Engineer: The target is a cytotoxin from Desulfitobacteriaceae, possibly one domain of it.
Target sequence: MTLKIYNRSKRFDRNFKKLPQGIKDAFYNQFKKFHTSHPTMHPSLRVKGVQGKKGIYEMTVTMDVRATFEYIEDGVLFRNIGSHDETIKNA
Starting template, a nanobody, with each chain numbered sequentially as shown: EVQLVESGGGLVQAGGSLRLFCAASGFTFSNLNMAWLRQAPGKRREWVALIFSNGGTLYADSVKDRFTISRDNAKNTVSLQMNSLKPEDTAIYFCARFDALRFDLWGQGTQVTVSS

Predicted complex (target, then binder):
Amino acid sequence: MTLKIYNRSKRFDRNFKKLPQGIKDAFYNQFKKFHTSHPTMHPSLRVKGVQGKKGIYEMTVTMDVRATFEYIEDGVLFRNIGSHDETIKNA
Amino acid sequence: EVQLVESGGGLVQAGGSLRLFCAASGFTFSNLNMAWLRQAPGKRREWVALIFSNGGTLYADSVKDRFTISRDNAKNTVSLQMNSLKPEDTAIYFCARFDALRFDLWGQGTQVTVSS
């Protein structure tokens, strides 16, 4: 199964823009793993479901930074990115 | 004033190679994410190769191991080396800039036609 579409929510775009460049680079490194390892998913991504939010998943960007996403037709919608607690609260 | 211009397209036989070039005016490519996308007749525009600000690259499965994206910061260009071309690679190829995986600046495209 090949993911072809990578959409972003307005919240994701807004929060991503505020990130330091080093964190943006970390996201791109993790995104490469995300795409190339799907559907098995590289262990460093630590993909898991968000408790209480069916169909929403989290992945690790850095020790302190997470991104959330959901599956869409032929791809993924990235929903939020930022600090762990903030990102999961507003997944 | 801020533009991306693709060149290098043309007609090539299956199995052949072609190299596309993308030049920026009004800005520099260093530390930017750049991409090549393509649109075949009757199909949606699809990304084929990405080059990230940190130098990392990613390819669509359909072109992996046949296409290579590279950046020349001294010449302010991004290129796409296309080897082992197939008729299904026939498309208009676009250079684009992106942030957060959003493509926000496009060139006008260059036609690549691969004949059997």
Every structure and every verdict on binding here is computed; none has been measured. The first variant is F29I/Y59F/D99E, with one substitution in each CDR. Can it out-bind the template?

Analyst: Yes, it is predicted to bind better. The clearest change is at position 99 in CDR3. D99 lies against target F16 and hydrogen-bonds to target Y28; E99 keeps F16 but swaps that hydrogen bond for a salt bridge with target K24. An acid facing a lysine is a sensible pairing, and may contribute. I29 in CDR1 has no steady target contact, just like F29, and F59 in CDR2 touches target H35 only lightly, as Y59 does. The binder's F52 loses its contact with target F31. The three substitutions came together, so none can claim the gain. All three enter the template.

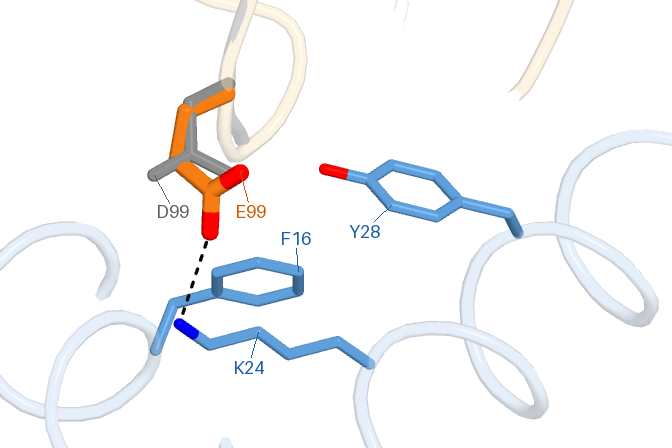
Close-up of D99E near target residues F16, K24 and Y28, with the old side chain in gray, the new one in orange and the target in blue. Throughout, dashed lines are the polar contacts of just the one model drawn; a bond that most other predictions lack is treated as absent in the text.

Engineer: Next is L50F/S53T, both in CDR2. With respect to the target, does this variant bind more tightly than the template?

Analyst: No; binding is predicted to be far weaker. In the template, L50 lightly touches target F31, and S53 lightly touches target Q21 and D25. With F50 and T53, the model no longer settles on a dependable pose, so there are no new contacts to read. Both new side chains are larger, and one or both may not fit, but the pair can't be separated here. The template stays as it was.

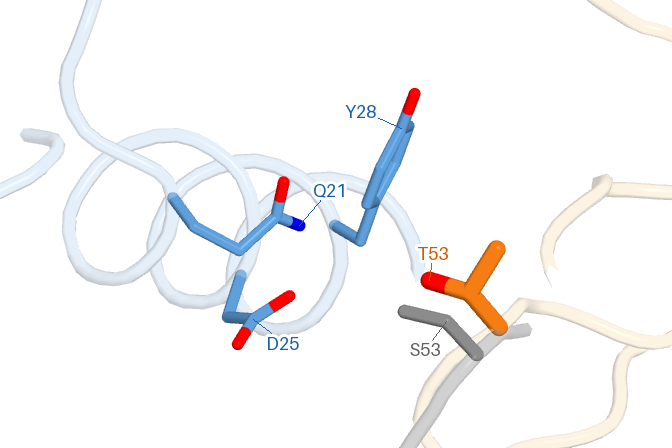
Close-up of S53T near target residues Q21, D25 and Y28.

Engineer: Now a single substitution in CDR3, F98Y. If that were the only difference from the template, would binding remain the same?

Analyst: No, it is expected to drop sharply. F98 makes only a light contact with target Y28, yet Y98 costs the model its confidence in the whole pose. Tyrosine is phenylalanine plus a polar hydroxyl, so that added group is the likely problem. The listed contact alone would not have foretold so large a loss. F98 stays.

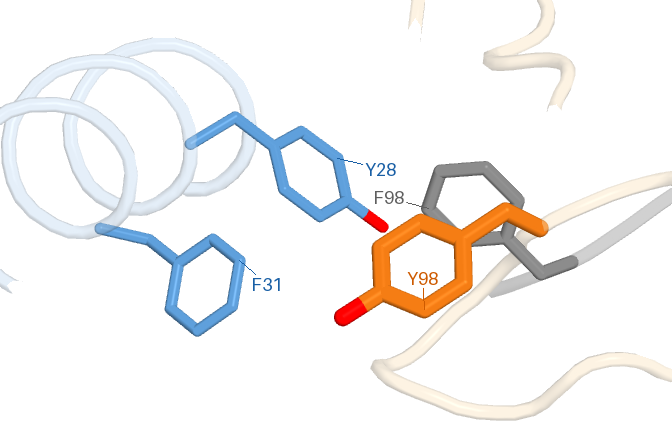
Close-up of F98Y near target residues Y28 and F31.

Engineer: G56S puts a small polar side chain on a CDR2 glycine. Is it a gain-of-affinity substitution?

Analyst: No, predicted affinity is about unchanged. G56 has no steady contact with the target, and S56 only grazes target K32. A touch that slight plausibly adds little. The template keeps G56.

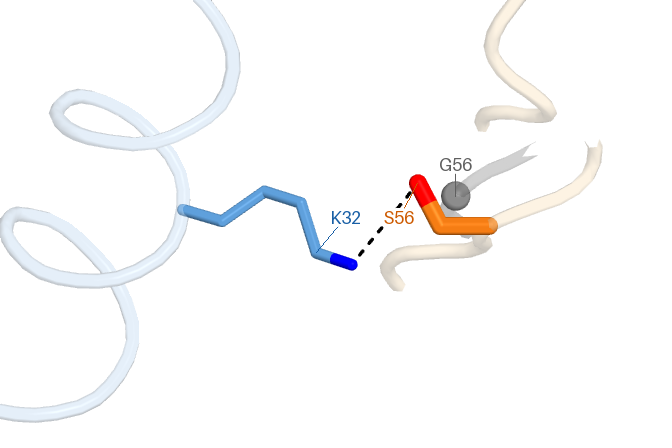
Close-up of G56S near target residue K32.

Engineer: E99M/L101S changes two CDR3 positions, including the glutamate brought in by the first variant. Does it make the binder stick better?

Analyst: No, it is predicted to make binding much worse. E99 packs against target F16 and forms the salt bridge with target K24, while L101 sits against target F27, F31 and F78. Methionine has no charge to offer the lysine, and serine is a small, polar replacement in a greasy, aromatic setting. Either loss could hurt, and the pair doesn't show which matters more. No reliable pose remains, and the template is unchanged.

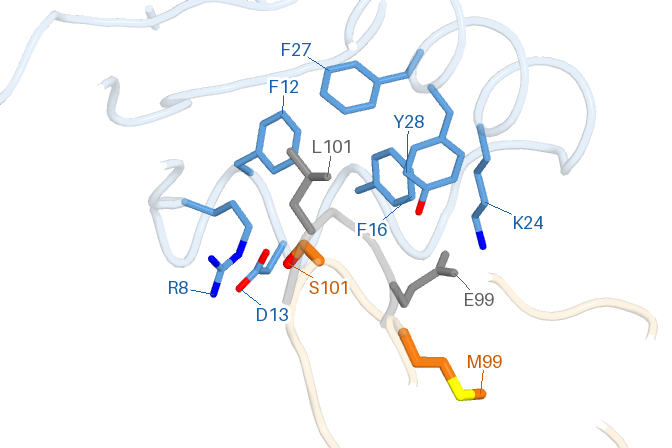
Close-up of L101S and E99M, with the variant laid onto the earlier design's pose, near target residues including F16, K24, F27 and Y28.

Engineer: Back to CDR2 with L50S/L58K. Is this variant expected to keep, gain or lose binding?

Analyst: It is likely to lose much of it. L58 packs against target F31, K32 and H35, whereas L50 only brushes target F31. K58 would bring a positive charge close to target K32, and like charges repel, which is a plausible reason for the collapse. S50 also gives up greasy surface, so the blame may be shared. The predicted pose is again unreliable, and both leucines stay.

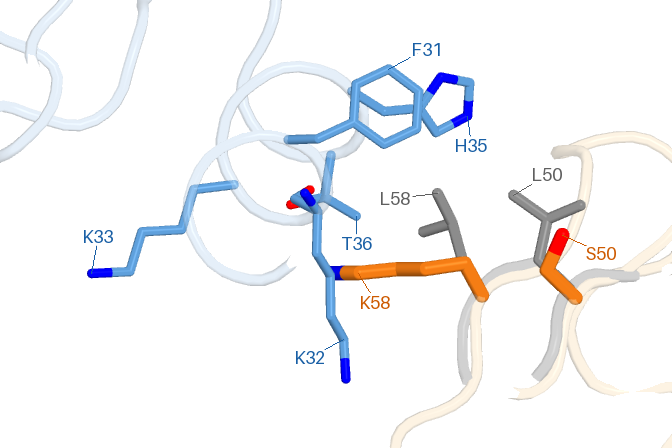
Close-up of L58K and L50S, with the variant laid onto the earlier design's pose, near target residues F31, K32, K33, H35 and T36.

Engineer: N54D alters one CDR2 side chain by swapping an amide for an acid. Can it out-bind the template?

Analyst: Yes, it is predicted to. N54 hydrogen-bonds to target N29. D54 loses that bond and rests only lightly near target N29 and K32, so the contacts by themselves don't look like an improvement. The likely benefit is charge, since a negative side chain now sits near a positive lysine. D54 joins the template.

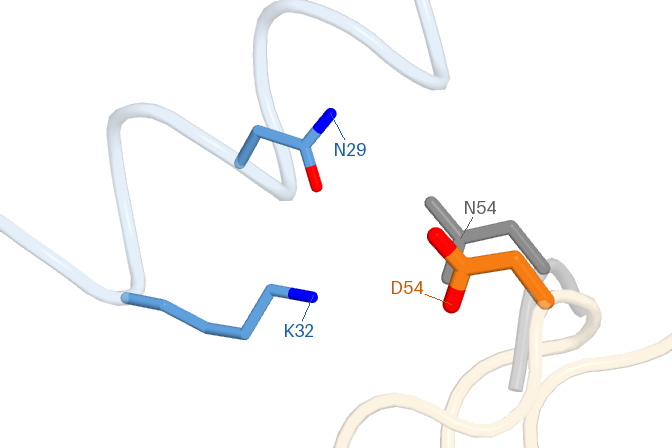
Close-up of N54D near target residues N29 and K32.

Engineer: L50V/F59G trims two CDR2 side chains. With respect to the target, does it bind more tightly than the template?

Analyst: No; binding is predicted to be far weaker, with no trustworthy pose. L50 lightly touches target F31, and F59 hydrogen-bonds to target H35 through its backbone. Glycine still has a backbone, but it lacks the aromatic side chain that may help hold this stretch in place. Valine is also smaller than leucine, and the two effects can't be told apart. L50 and F59 remain.

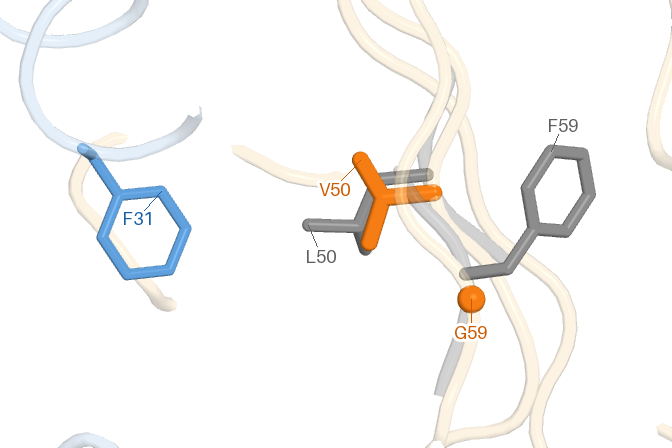
Close-up of F59G and L50V near target residue F31.

Engineer: R102I removes a charge from CDR3. If it were the only difference from the template, would binding remain the same?

Analyst: No, it is expected to decrease greatly. R102 packs on target R8, despite the like charges, and forms a salt bridge with target D13. Isoleucine can't make that salt bridge, which is the simplest explanation for losing the confident pose. The template keeps R102.

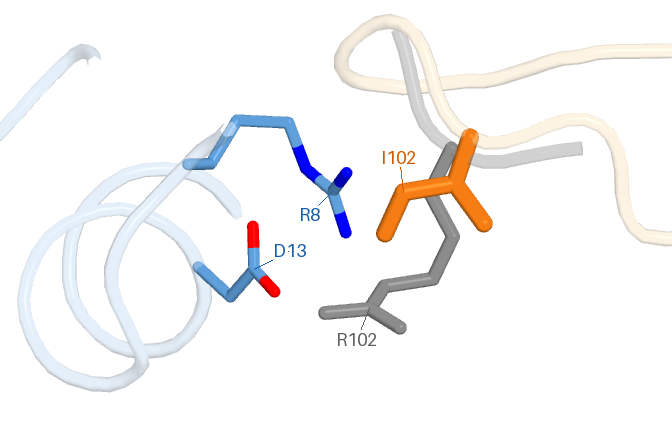
Close-up of R102I near target residues R8 and D13.

Engineer: T57F places a large aromatic side chain in CDR2. Is it a gain-of-affinity substitution?

Analyst: No, it is predicted to reduce affinity, though the pose survives. T57 lightly touches target K32, while F57 has no steady contact with the target. Nearby, the binder's D54 picks up a salt bridge with target K32, yet the variant still falls behind. The contacts don't fully explain that, though a bulky greasy side chain that finds no partner is a plausible cost. T57 stays.

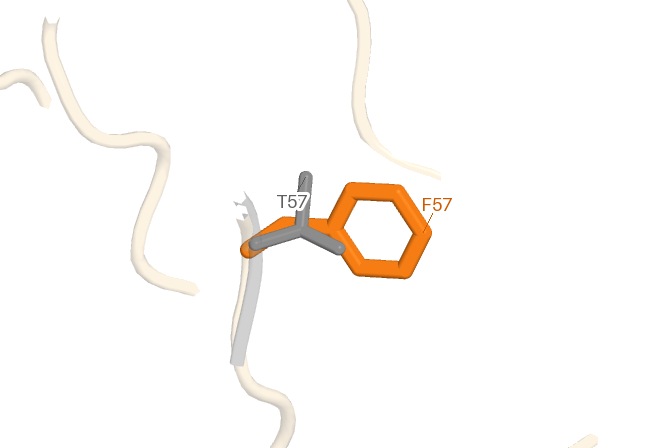
Close-up of T57F, where no target residue is close enough to be drawn.

Engineer: F52T/F98M replaces two phenylalanines, one in CDR2 and one in CDR3. Does it make the binder stick better?

Analyst: No, binding is predicted to be much worse. F52 packs against target Y28 and K32, and F98 lightly touches target Y28. Neither threonine nor methionine is aromatic, so the variant gives up two flat, greasy rings beside a tyrosine. That probably matters, but the pair doesn't reveal which ring matters more. With no dependable pose, both phenylalanines stay.

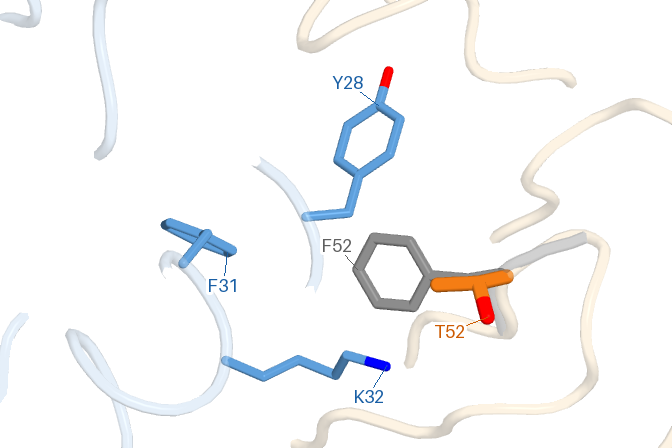
Close-up of F52T, with the variant laid onto the earlier design's pose, near target residues Y28, F31 and K32.

Engineer: F98Y returns, now joined by its CDR3 neighbor A100T. Is the variant expected to keep, gain or lose binding?

Analyst: It is likely to lose a great deal. F98Y was damaging by itself in an earlier template, so it may be enough to account for this result. A100 packs on target F16 and makes backbone hydrogen bonds to target R8 and Y28. Threonine is larger and more polar, but its own effect is hidden here. The pose is unreliable, and the template doesn't change.

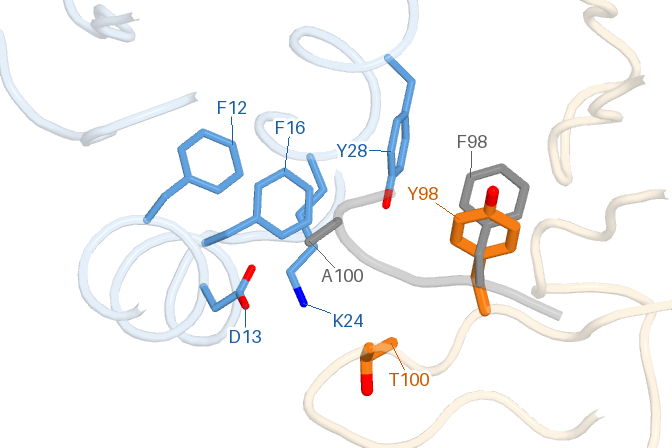
Close-up of A100T and F98Y, with the variant laid onto the earlier design's pose, near target residues including F16, K24 and Y28.

Engineer: G56S also comes back, paired with L101F in CDR3. Can this variant out-bind the template?

Analyst: Yes, it is predicted to. S56 now hydrogen-bonds to target K32, where G56 made only light contact. F101 keeps L101's packing on target F27, F31 and F78 and adds target Y6, a good match between greasy and aromatic surfaces. There are costs: positions 100 and 101 both lose backbone hydrogen bonds to target R8, N33 no longer packs on target Y28, and R102 comes near the like-charged target K17. G56S alone was neutral before N54D arrived, which hints at L101F but doesn't prove its role. Both substitutions are carried forward.

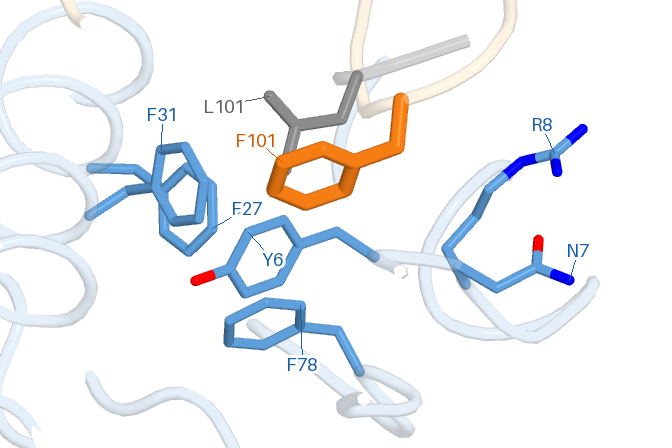
Close-up of L101F near target residues Y6, N7, R8, F27, F31 and F78.

Engineer: L58I/F101V swaps one greasy side chain for another at each position. With respect to the target, does it bind more tightly than the template?

Analyst: Yes, it is predicted to bind more tightly. I58 keeps L58's contacts with target F31, K32 and H35. V101 gives up target F31 but still packs on Y6, F27 and F78, and adds target N7 and F12. Elsewhere, the framework residue W47 gains packing on target K4 and a hydrogen bond to the backbone of target L3, while D54 forms a salt bridge with target K32. The smaller V101 may let the surfaces settle together better, but the pair shares the credit. Both enter the template.

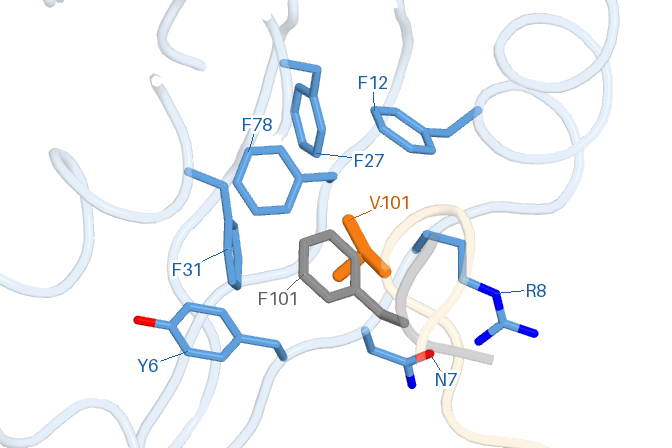
Close-up of F101V near target residues including Y6, N7, F12, F27 and F78.

Engineer: L50F is now tried alone. If it were the only difference from the template, would binding remain the same?

Analyst: No, it is expected to decrease greatly, even though F50 packs on target Y6 and F31, more than L50 manages. E99 also regains its contacts with target F16 and K24. Against that, F98 loses target Y28 and F31, and V101 trades target F12 for R8. The extra bulk at position 50 probably disturbs its CDR3 neighbors, so added contacts don't guarantee a better interface. L50 stays.

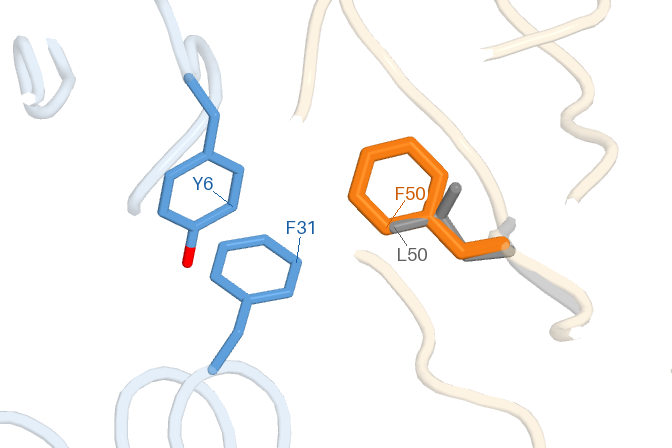
Close-up of L50F near target residues Y6 and F31.

Engineer: E99W/A100I enlarges two neighboring CDR3 side chains. Is it a gain-of-affinity variant?

Analyst: No, it is predicted to reduce affinity severely. In this template E99 only lightly touches target F16 and Y28, while A100 packs on target F16 and makes a backbone hydrogen bond to target Y28. Tryptophan and isoleucine are both much bulkier, so crowding is a reasonable suspicion, though the pair can't be split. No confident arrangement emerges, and the template stands.

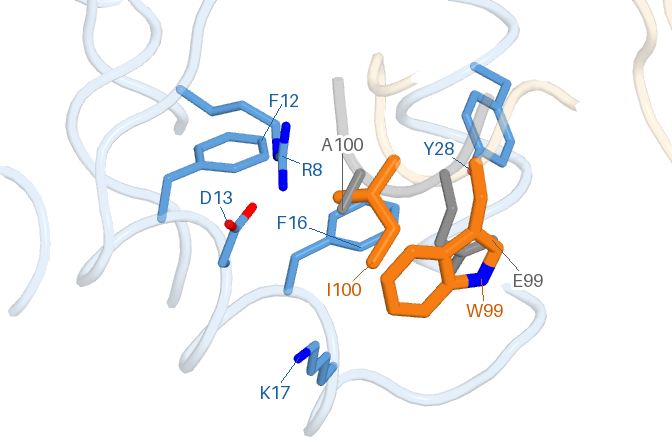
Close-up of A100I and E99W near target residues including F12, F16, K17 and Y28.

Engineer: Which design finishes as the best, and what does it teach about this target?

Analyst: The best is the template that includes L58I/F101V. Relative to the start it carries F29I, N54D, G56S, L58I, Y59F, D99E and L101V, and it is predicted to bind far better.
Final design: EVQLVESGGGLVQAGGSLRLFCAASGFTISNLNMAWLRQAPGKRREWVALIFSDGSTIFADSVKDRFTISRDNAKNTVSLQMNSLKPEDTAIYFCARFEAVRFDLWGQGTQVTVSS

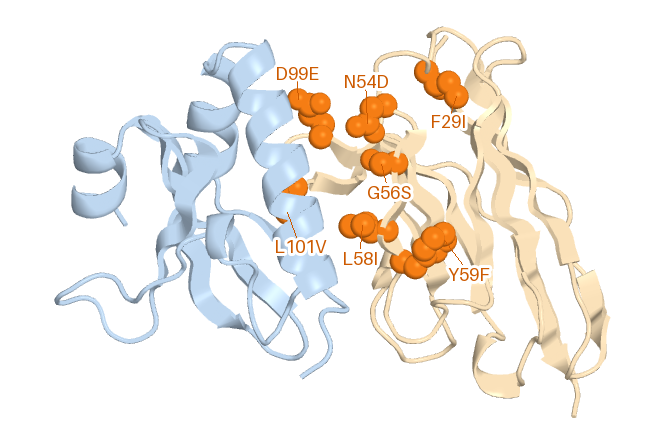
The whole final complex, with the target in pale blue, the binder in pale orange and the side chains that differ from the start as orange spheres.

Engineer: So what does this target want from a binder?

Analyst: The predictions favor greasy side chains against its aromatic surface, with charges placed to match its own. In CDR3, position 101 should be apolar: leucine, phenylalanine and valine all serve, while serine appeared only in a failed pair. F98 should stay phenylalanine, since tyrosine fails even alone. R102 should keep its positive charge for target D13. A100 is best left small, although threonine and isoleucine were tested only in pairs. Glutamate is the favored choice at 99, with less certainty, because its contacts shift between templates and its changes always came with others.

In CDR2, D54 and S56 suit target K32, the acid more clearly than the serine. Position 58 wants leucine or isoleucine, and lysine there is a poor bet beside K32. F52 and F59 look worth keeping, though their replacements were tested only in pairs. L50 should stay leucine: phenylalanine fails alone, and serine and valine sat in failed pairs. T57 is better than phenylalanine.

In the framework, W47 and R44 also support the final interface, with R44 forming a salt bridge with target E73, but neither was varied. Above all, the predictions advise against polar swaps at greasy positions, positive charge near K32, and extra bulk where the fit is already close.